# Fitting a minibinder to a sulfur carrier protein

A surface that mixes oily and charged side chains asks two things of a binder: cover the nonpolar parts, and leave the charges with either water or a suitable partner. The sulfur carrier subunit of molybdopterin synthase from Pseudomonadota posed this problem, with a site where phenylalanines on strands and a loop lay beside a helix bearing arginines and a glutamate.

The target sequence: MSTKAVTDTVVPASNSNSIKVLFFARLREKMGFSEVNFALSQAVTVADLQVLLGEQYPHFFDLPQPILVAVNQEFAGPEQLIAIGDEVAFFPPVTGG

The starting design, a 90-residue helical minibinder: PFSEIMRALPARVKDPGFRPKMLYVFAAALDDDPESLKRDKEDVKAAMSRDELLRFKRLVQDLMEEVKGSPEAVRFLKAIEKVIDDVLAR

The two are predicted to dock like this:
């Protein structure tokens, strides 16, 4: 847990080939950080990004489902494309469901 | 109705800088962990001015009237309003 404290900082000389990933609410607590710049070499779908995130951050696969995803402040489905420079936010599932 | 509300409220805002701030309030309204919720409210207070919170509250009340026939929608809008009120009271 203490090893995750550095991930909120801006990457020096960057903004190339990355997206900004945000985790809100209890997802932030489960991941151990609220924000990361995530390297991408090409556009991927929301579904693909989730696989890539889980490969790099295994706790991502432990998050409660179904997770809500917004791309550039608009809620998106699993087939929505994510481009370099986009902002992707993850929210916990709706209760009761 | 949560995703519908989370799309409808930002669509009513002219200022594009205001819309990203709304995400903090939505996240707080969805959070069921009391300790996490305290941090959510701190984030809302840091992100939104009092004037912005009052404007957001008005948008919530307006939408609540439009959807008053949907108990689930009203419940979520009340949760949003409660987050706003709790932050305003601090």

Every structure and binding outcome here was computed, and nothing was measured. Each design was compared with the template, meaning the best design up to that point. All substitutions were in the binder.

## The charged helix and the nonpolar patch

The R39E variant's predicted affinity sank below that of the starting template. R39, on the binder's third helix, had formed a salt bridge with target E29 while lying close to the like charge of target R28. The variant could not be placed reliably on the target. Reversing the charge plausibly turned attraction to E29 into repulsion, and arginine was kept.

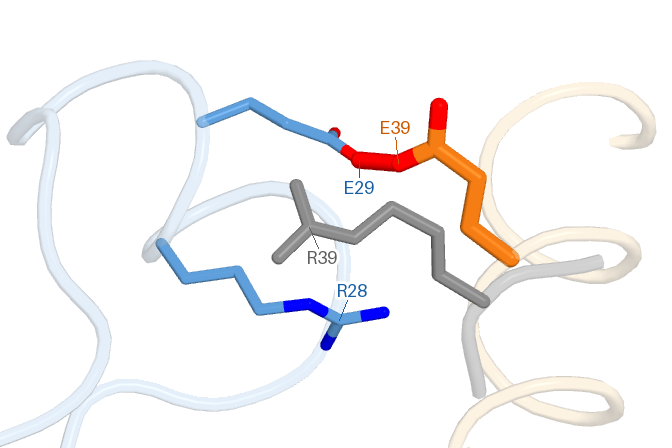
R39E beside target R28 and E29, with the old side chain in gray, the new one in orange and target residues in blue. Each close-up shows one of several predicted models, with close polar atoms joined by dashes; the description keeps to bonds found in a majority of the models.

F2S was likely a wash for predicted binding. Near the start of the binder's first helix, phenylalanine had rested against target V94, and the much smaller serine did too. This contact apparently did not need an aromatic ring. The template stayed as it was.

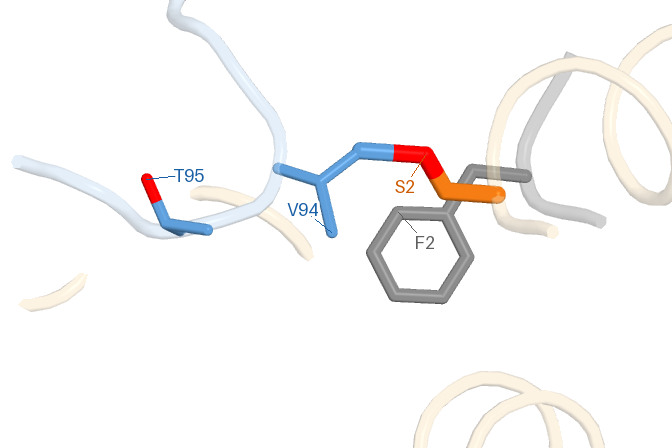
F2S with target V94 and T95.

Binding after F2P/A27G was predicted to be stronger. Proline preserved the contact with target V94. In the binder's second helix, A27 had pressed against target F24 and F91, whereas glycine only brushed them and target A25. Losing a methyl group may have eased a tight fit, or proline may have suited the start of its helix, but neither was tested alone. Both entered the template.

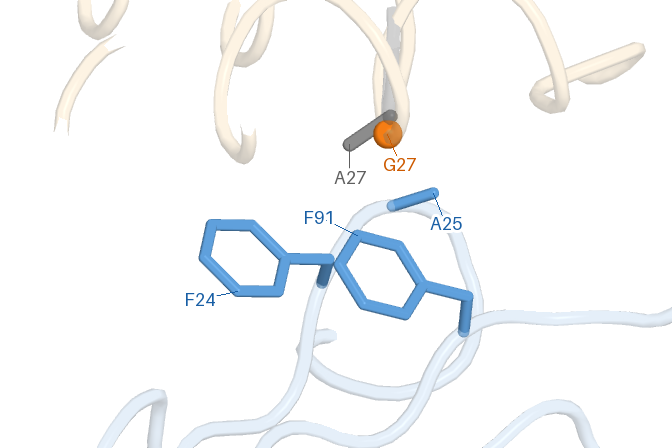
A27G with target F24, A25 and F91.

Swapped into the template, D32A/R39V severely impaired modelled binding. Binder D32, in the loop after the second helix, had paired with target R26, and binder R39 with target E29. Alanine and valine cannot form such salt bridges, which may explain why no trustworthy arrangement of the complex emerged. The loss could not be divided between the substitutions, and both were dropped.

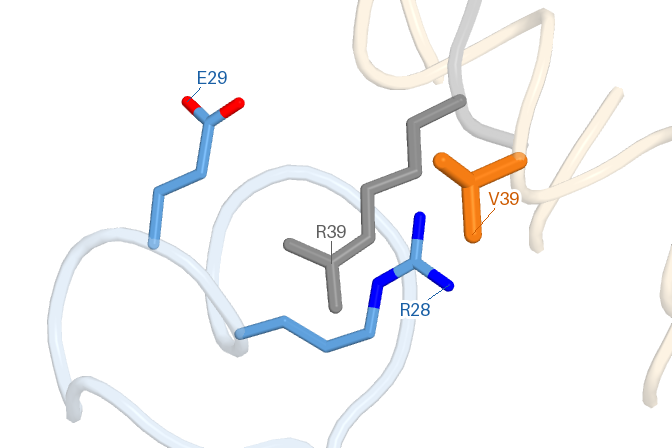
R39V with target R28 and E29.

## Across the strands and neighboring loops

With P20L, the binder's computed affinity fell. Proline in the second helix had sat against target Q73, while leucine made only glancing contact with target L22, Q73 and E87. A larger hydrocarbon seemed to find no snug place in this partly polar corner, so the template kept proline.

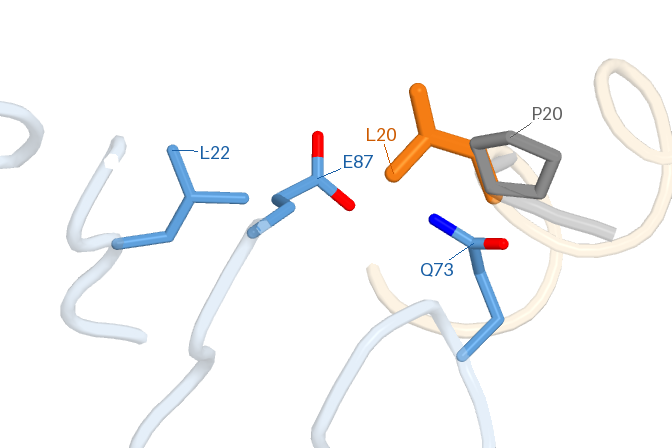
P20L with target L22, Q73 and E87.

The L30G variant's predicted affinity dropped far below the template's. At the end of the second helix, L30 had nestled against target F91, P92 and V94, with a backbone hydrogen bond to target R26. Glycine merely skimmed target R26, P93 and V94, and a new contact between binder F76 and target V94 did not compensate. Removing the side chain probably left a hollow in the interface and may have loosened the helix end. Leucine stayed.

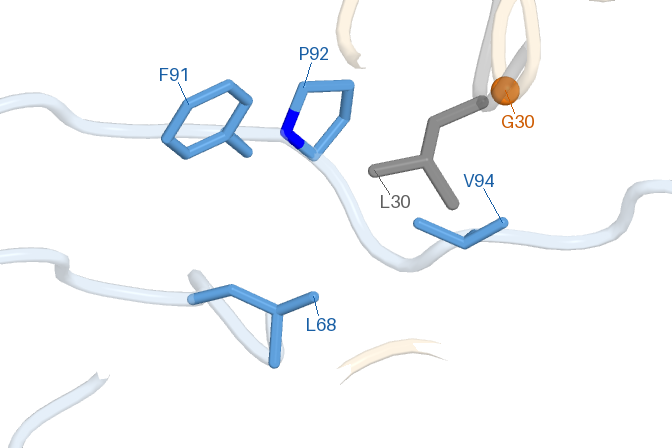
L30G with target L68, F91, P92 and V94.

M6S/D31L was likely a major setback for predicted binding. M6 in the first helix had leaned on target F75, and D31 in the binder's loop on target A25. The variant had no dependable bound structure, so its new contacts were unknown. Serine offers a ring little nonpolar surface, and leucine removed a negative charge near the target's arginines. Either could have mattered, and neither was retained.

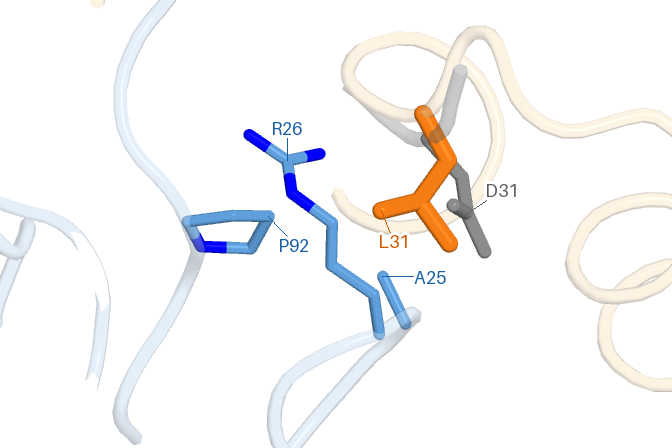
D31L, with the variant overlaid on the earlier design's pose, beside target A25, R26 and P92.

Binding after P20R was modelled as stronger. Where proline had touched target Q73, arginine lay along target E87 and formed a salt bridge with it. Since leucine had fared worse here, the benefit probably came from bringing a positive charge to the glutamate rather than from size alone. R20 joined the template.

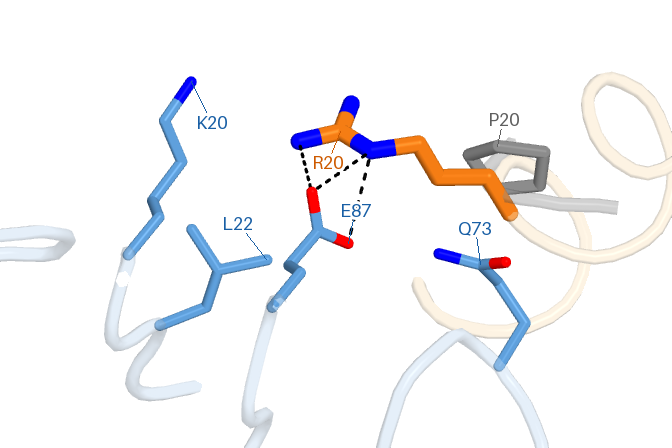
P20R with target K20, L22, Q73 and E87.

## The third helix and target R28

Introduced into the template, D40S/D43E boosted predicted binding. Both aspartates on the binder's third helix had formed salt bridges with target R28. Afterward, S40 hydrogen-bonded to that arginine, while E43 kept the salt bridge and also packed against it. Glutamate's extra methylene may have improved the reach, and serine may have relieved crowding between acids a turn apart. The substitutions were carried forward together, with their separate contributions unknown.

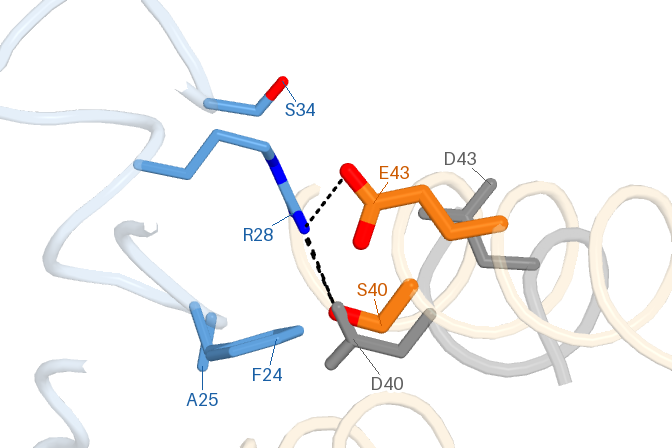
D40S/D43E with target F24, A25, R28 and S34.

## The aromatic face and the binder's loop

With M6W/R7V in the first helix, computed affinity held steady. In this template, M6 only grazed target L68, and R7 only grazed target F75. Tryptophan settled against target F75 and F91, while valine had no consistent contact with the target. The added aromatic packing brought no net gain for the pair, for reasons the contacts did not reveal, and the template was unchanged.

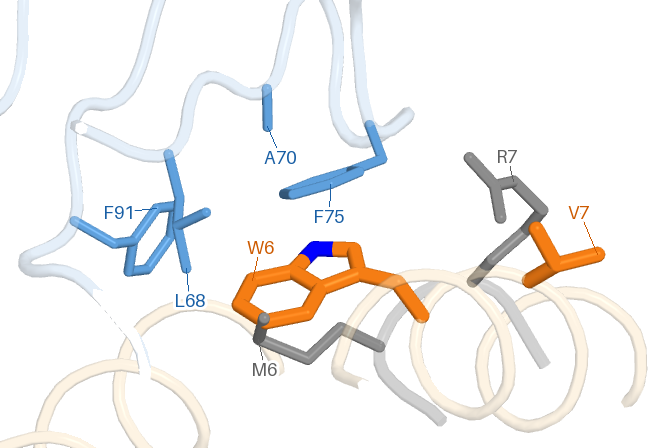
M6W/R7V with target L68, A70, F75 and F91.

The L23W variant's expected affinity fell below the template's. L23 in the second helix had fitted against target F24, Q73 and F91. Tryptophan retained those neighbors and spread onto target L22, A70, E87 and A89, while binder D31 gained a salt bridge with target R28. Touching more of the target did not help, perhaps because the bulky ring crowded the strands or shielded E87 from water. Leucine was retained.

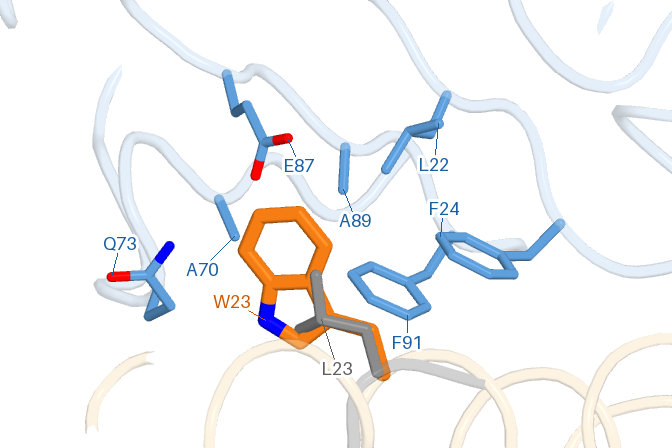
L23W with target L22, F24, A70, Q73, E87, A89 and F91.

D31M/D32E was predicted to be a large step backward. Methionine maintained the loop's contact with target A25, but E32 lost the salt bridge to target R26 and scarcely reached target T95. Binder S36 also lost its hydrogen bonds to target R28 and its contact with target E29, although binder R20 picked up target Q73. This suggested a disturbance of the loop and the adjoining helix, which either substitution could have caused. Both aspartates stayed.

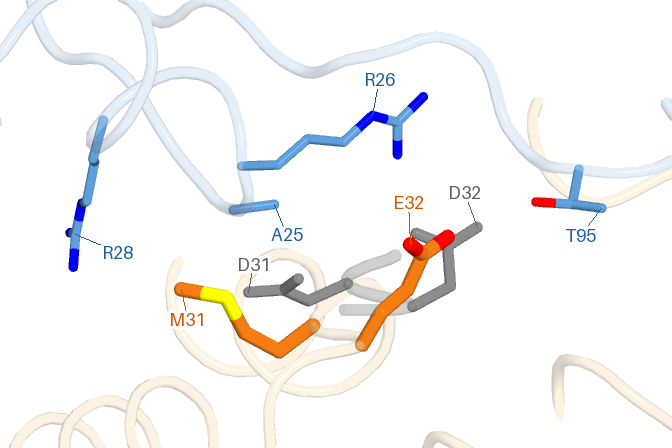
D31M/D32E with target A25, R26, R28 and T95.

Binding after Y24F was computed to be about the same. Tyrosine and phenylalanine at this position in the second helix both lay against the target's own F24, so the hydroxyl appeared dispensable. Elsewhere, binder R20 gained contact with target Q73 and binder D31 formed a salt bridge with target R28, without evident benefit. The template kept tyrosine.

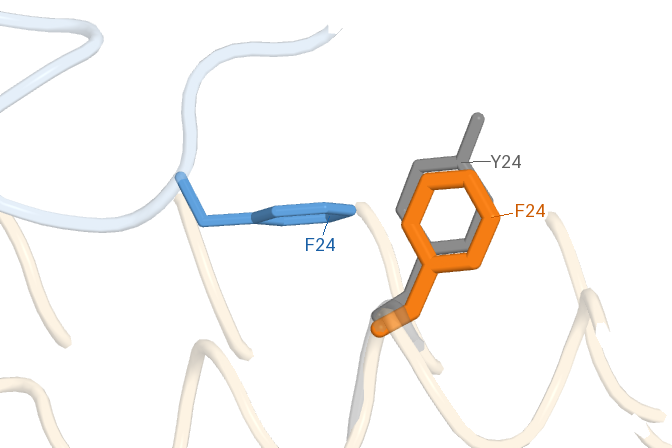
The binder's Y24F substitution with the target's F24.

## The first helix and target F75

Placed in the template, P10L strengthened modelled binding. Proline had made no lasting contact with the target, whereas leucine reached the ring of target F75. Binder R19 also gained a hydrogen bond to the backbone of target Q73. Leucine probably helped by covering nonpolar surface, and replacing proline may also have made the first helix more regular. L10 became part of the template.

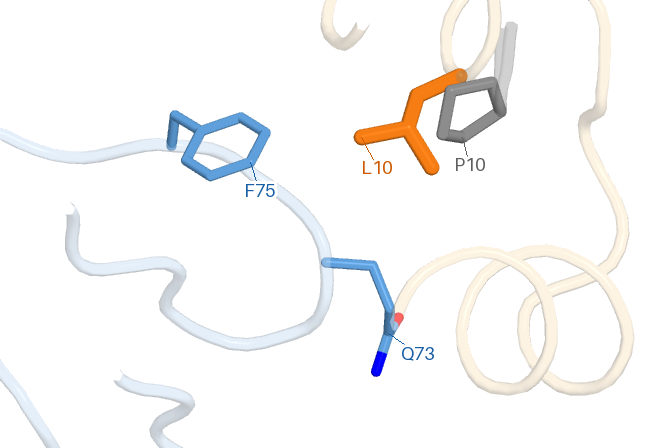
P10L with target Q73 and F75.

With L10W/D32Q, predicted affinity declined. Tryptophan kept leucine's contact with target F75 and added target A70 and Q73, while binder L23 and F26 gained contacts with target A89 and F91, respectively. In the loop, however, neutral glutamine gave up the salt bridge with target R26 and only brushed target T95. That loss may have outweighed the extra packing, though tryptophan could also have been a poor fit. The pair was not adopted.

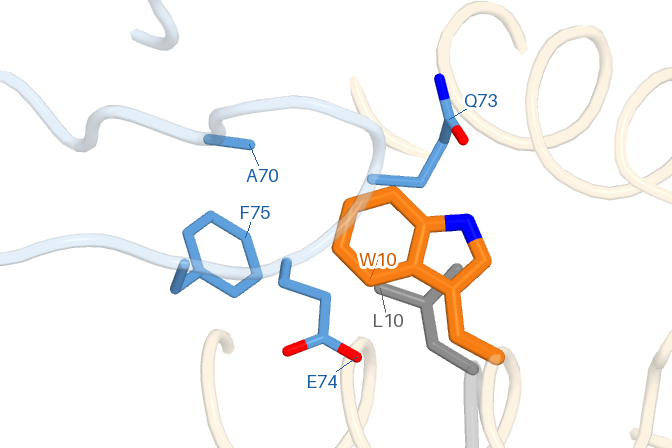
L10W with target A70, Q73, E74 and F75.

The L10Q/R39S variant's computed affinity came in below the template's. Where leucine had covered target F75, polar glutamine made only faint contact with it and target Q73. Serine in the third helix hardly reached target R28 and E29, and the salt bridge to E29 was gone. Binder L30 gained a backbone hydrogen bond to target R26, but binder R20 now lay near the like charge of target K20. Either substitution could have caused the decline, and both were discarded.

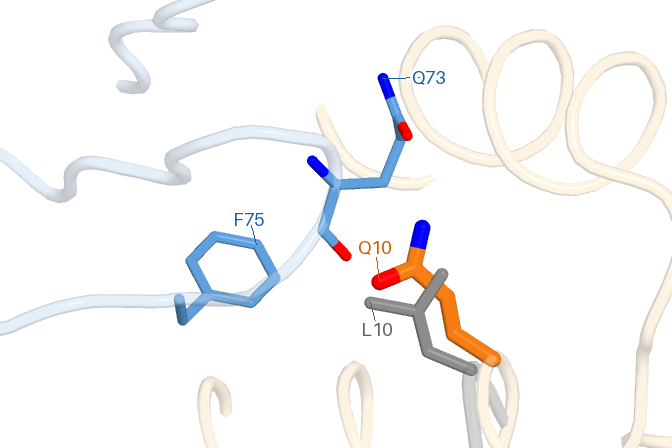
L10Q with target Q73 and F75.

## The interface as a whole

The best design overall combined F2P/P10L/P20R/A27G/D40S/D43E. It ranked far above the starting design in predicted binding, and its interface was modelled with confidence.

Its sequence: PPSEIMRALLARVKDPGFRRKMLYVFGAALDDDPESLKRSKEEVKAAMSRDELLRFKRLVQDLMEEVKGSPEAVRFLKAIEKVIDDVLAR

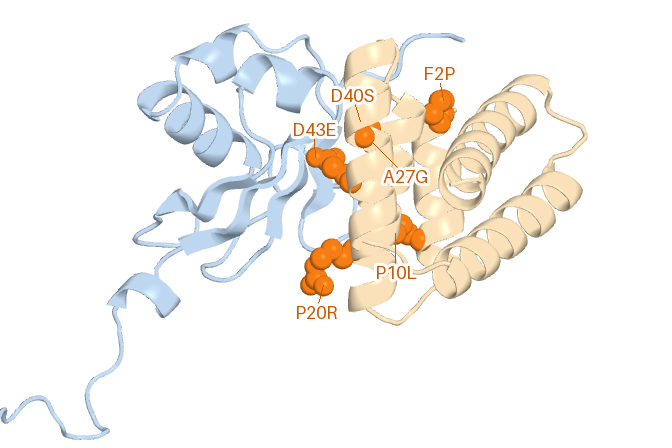
The whole final complex, with the target in pale blue, the binder in pale orange and side chains that differ from the start as orange spheres.

On the target's nonpolar face, the predictions favored medium-sized hydrophobic side chains: binder L10 against target F75, binder L23 against target F24 and F91, and binder L30 against target F91 and P92. Binder position 24 accepted tyrosine or phenylalanine, and position 2 tolerated very different residues. Glycine at binder position 27 was favored together with proline at position 2.

Around that core, the predictions favored complementary charges: binder R20 for target E87, binder R39 for target E29, and binder E43 with a neutral S40 for target R28. They also pointed toward keeping the binder's loop aspartates, D31 by target A25 and R28 and D32 by target R26. Every design that altered them ranked lower, although neither was changed alone.

The binder changes that the predictions disfavored on their own were removing the side chain at position 30, enlarging position 23 to tryptophan, placing leucine at the polar edge by position 20, and reversing the charge at position 39. In these models, matching size and charge to each part of the target counted for more than simply adding contacts.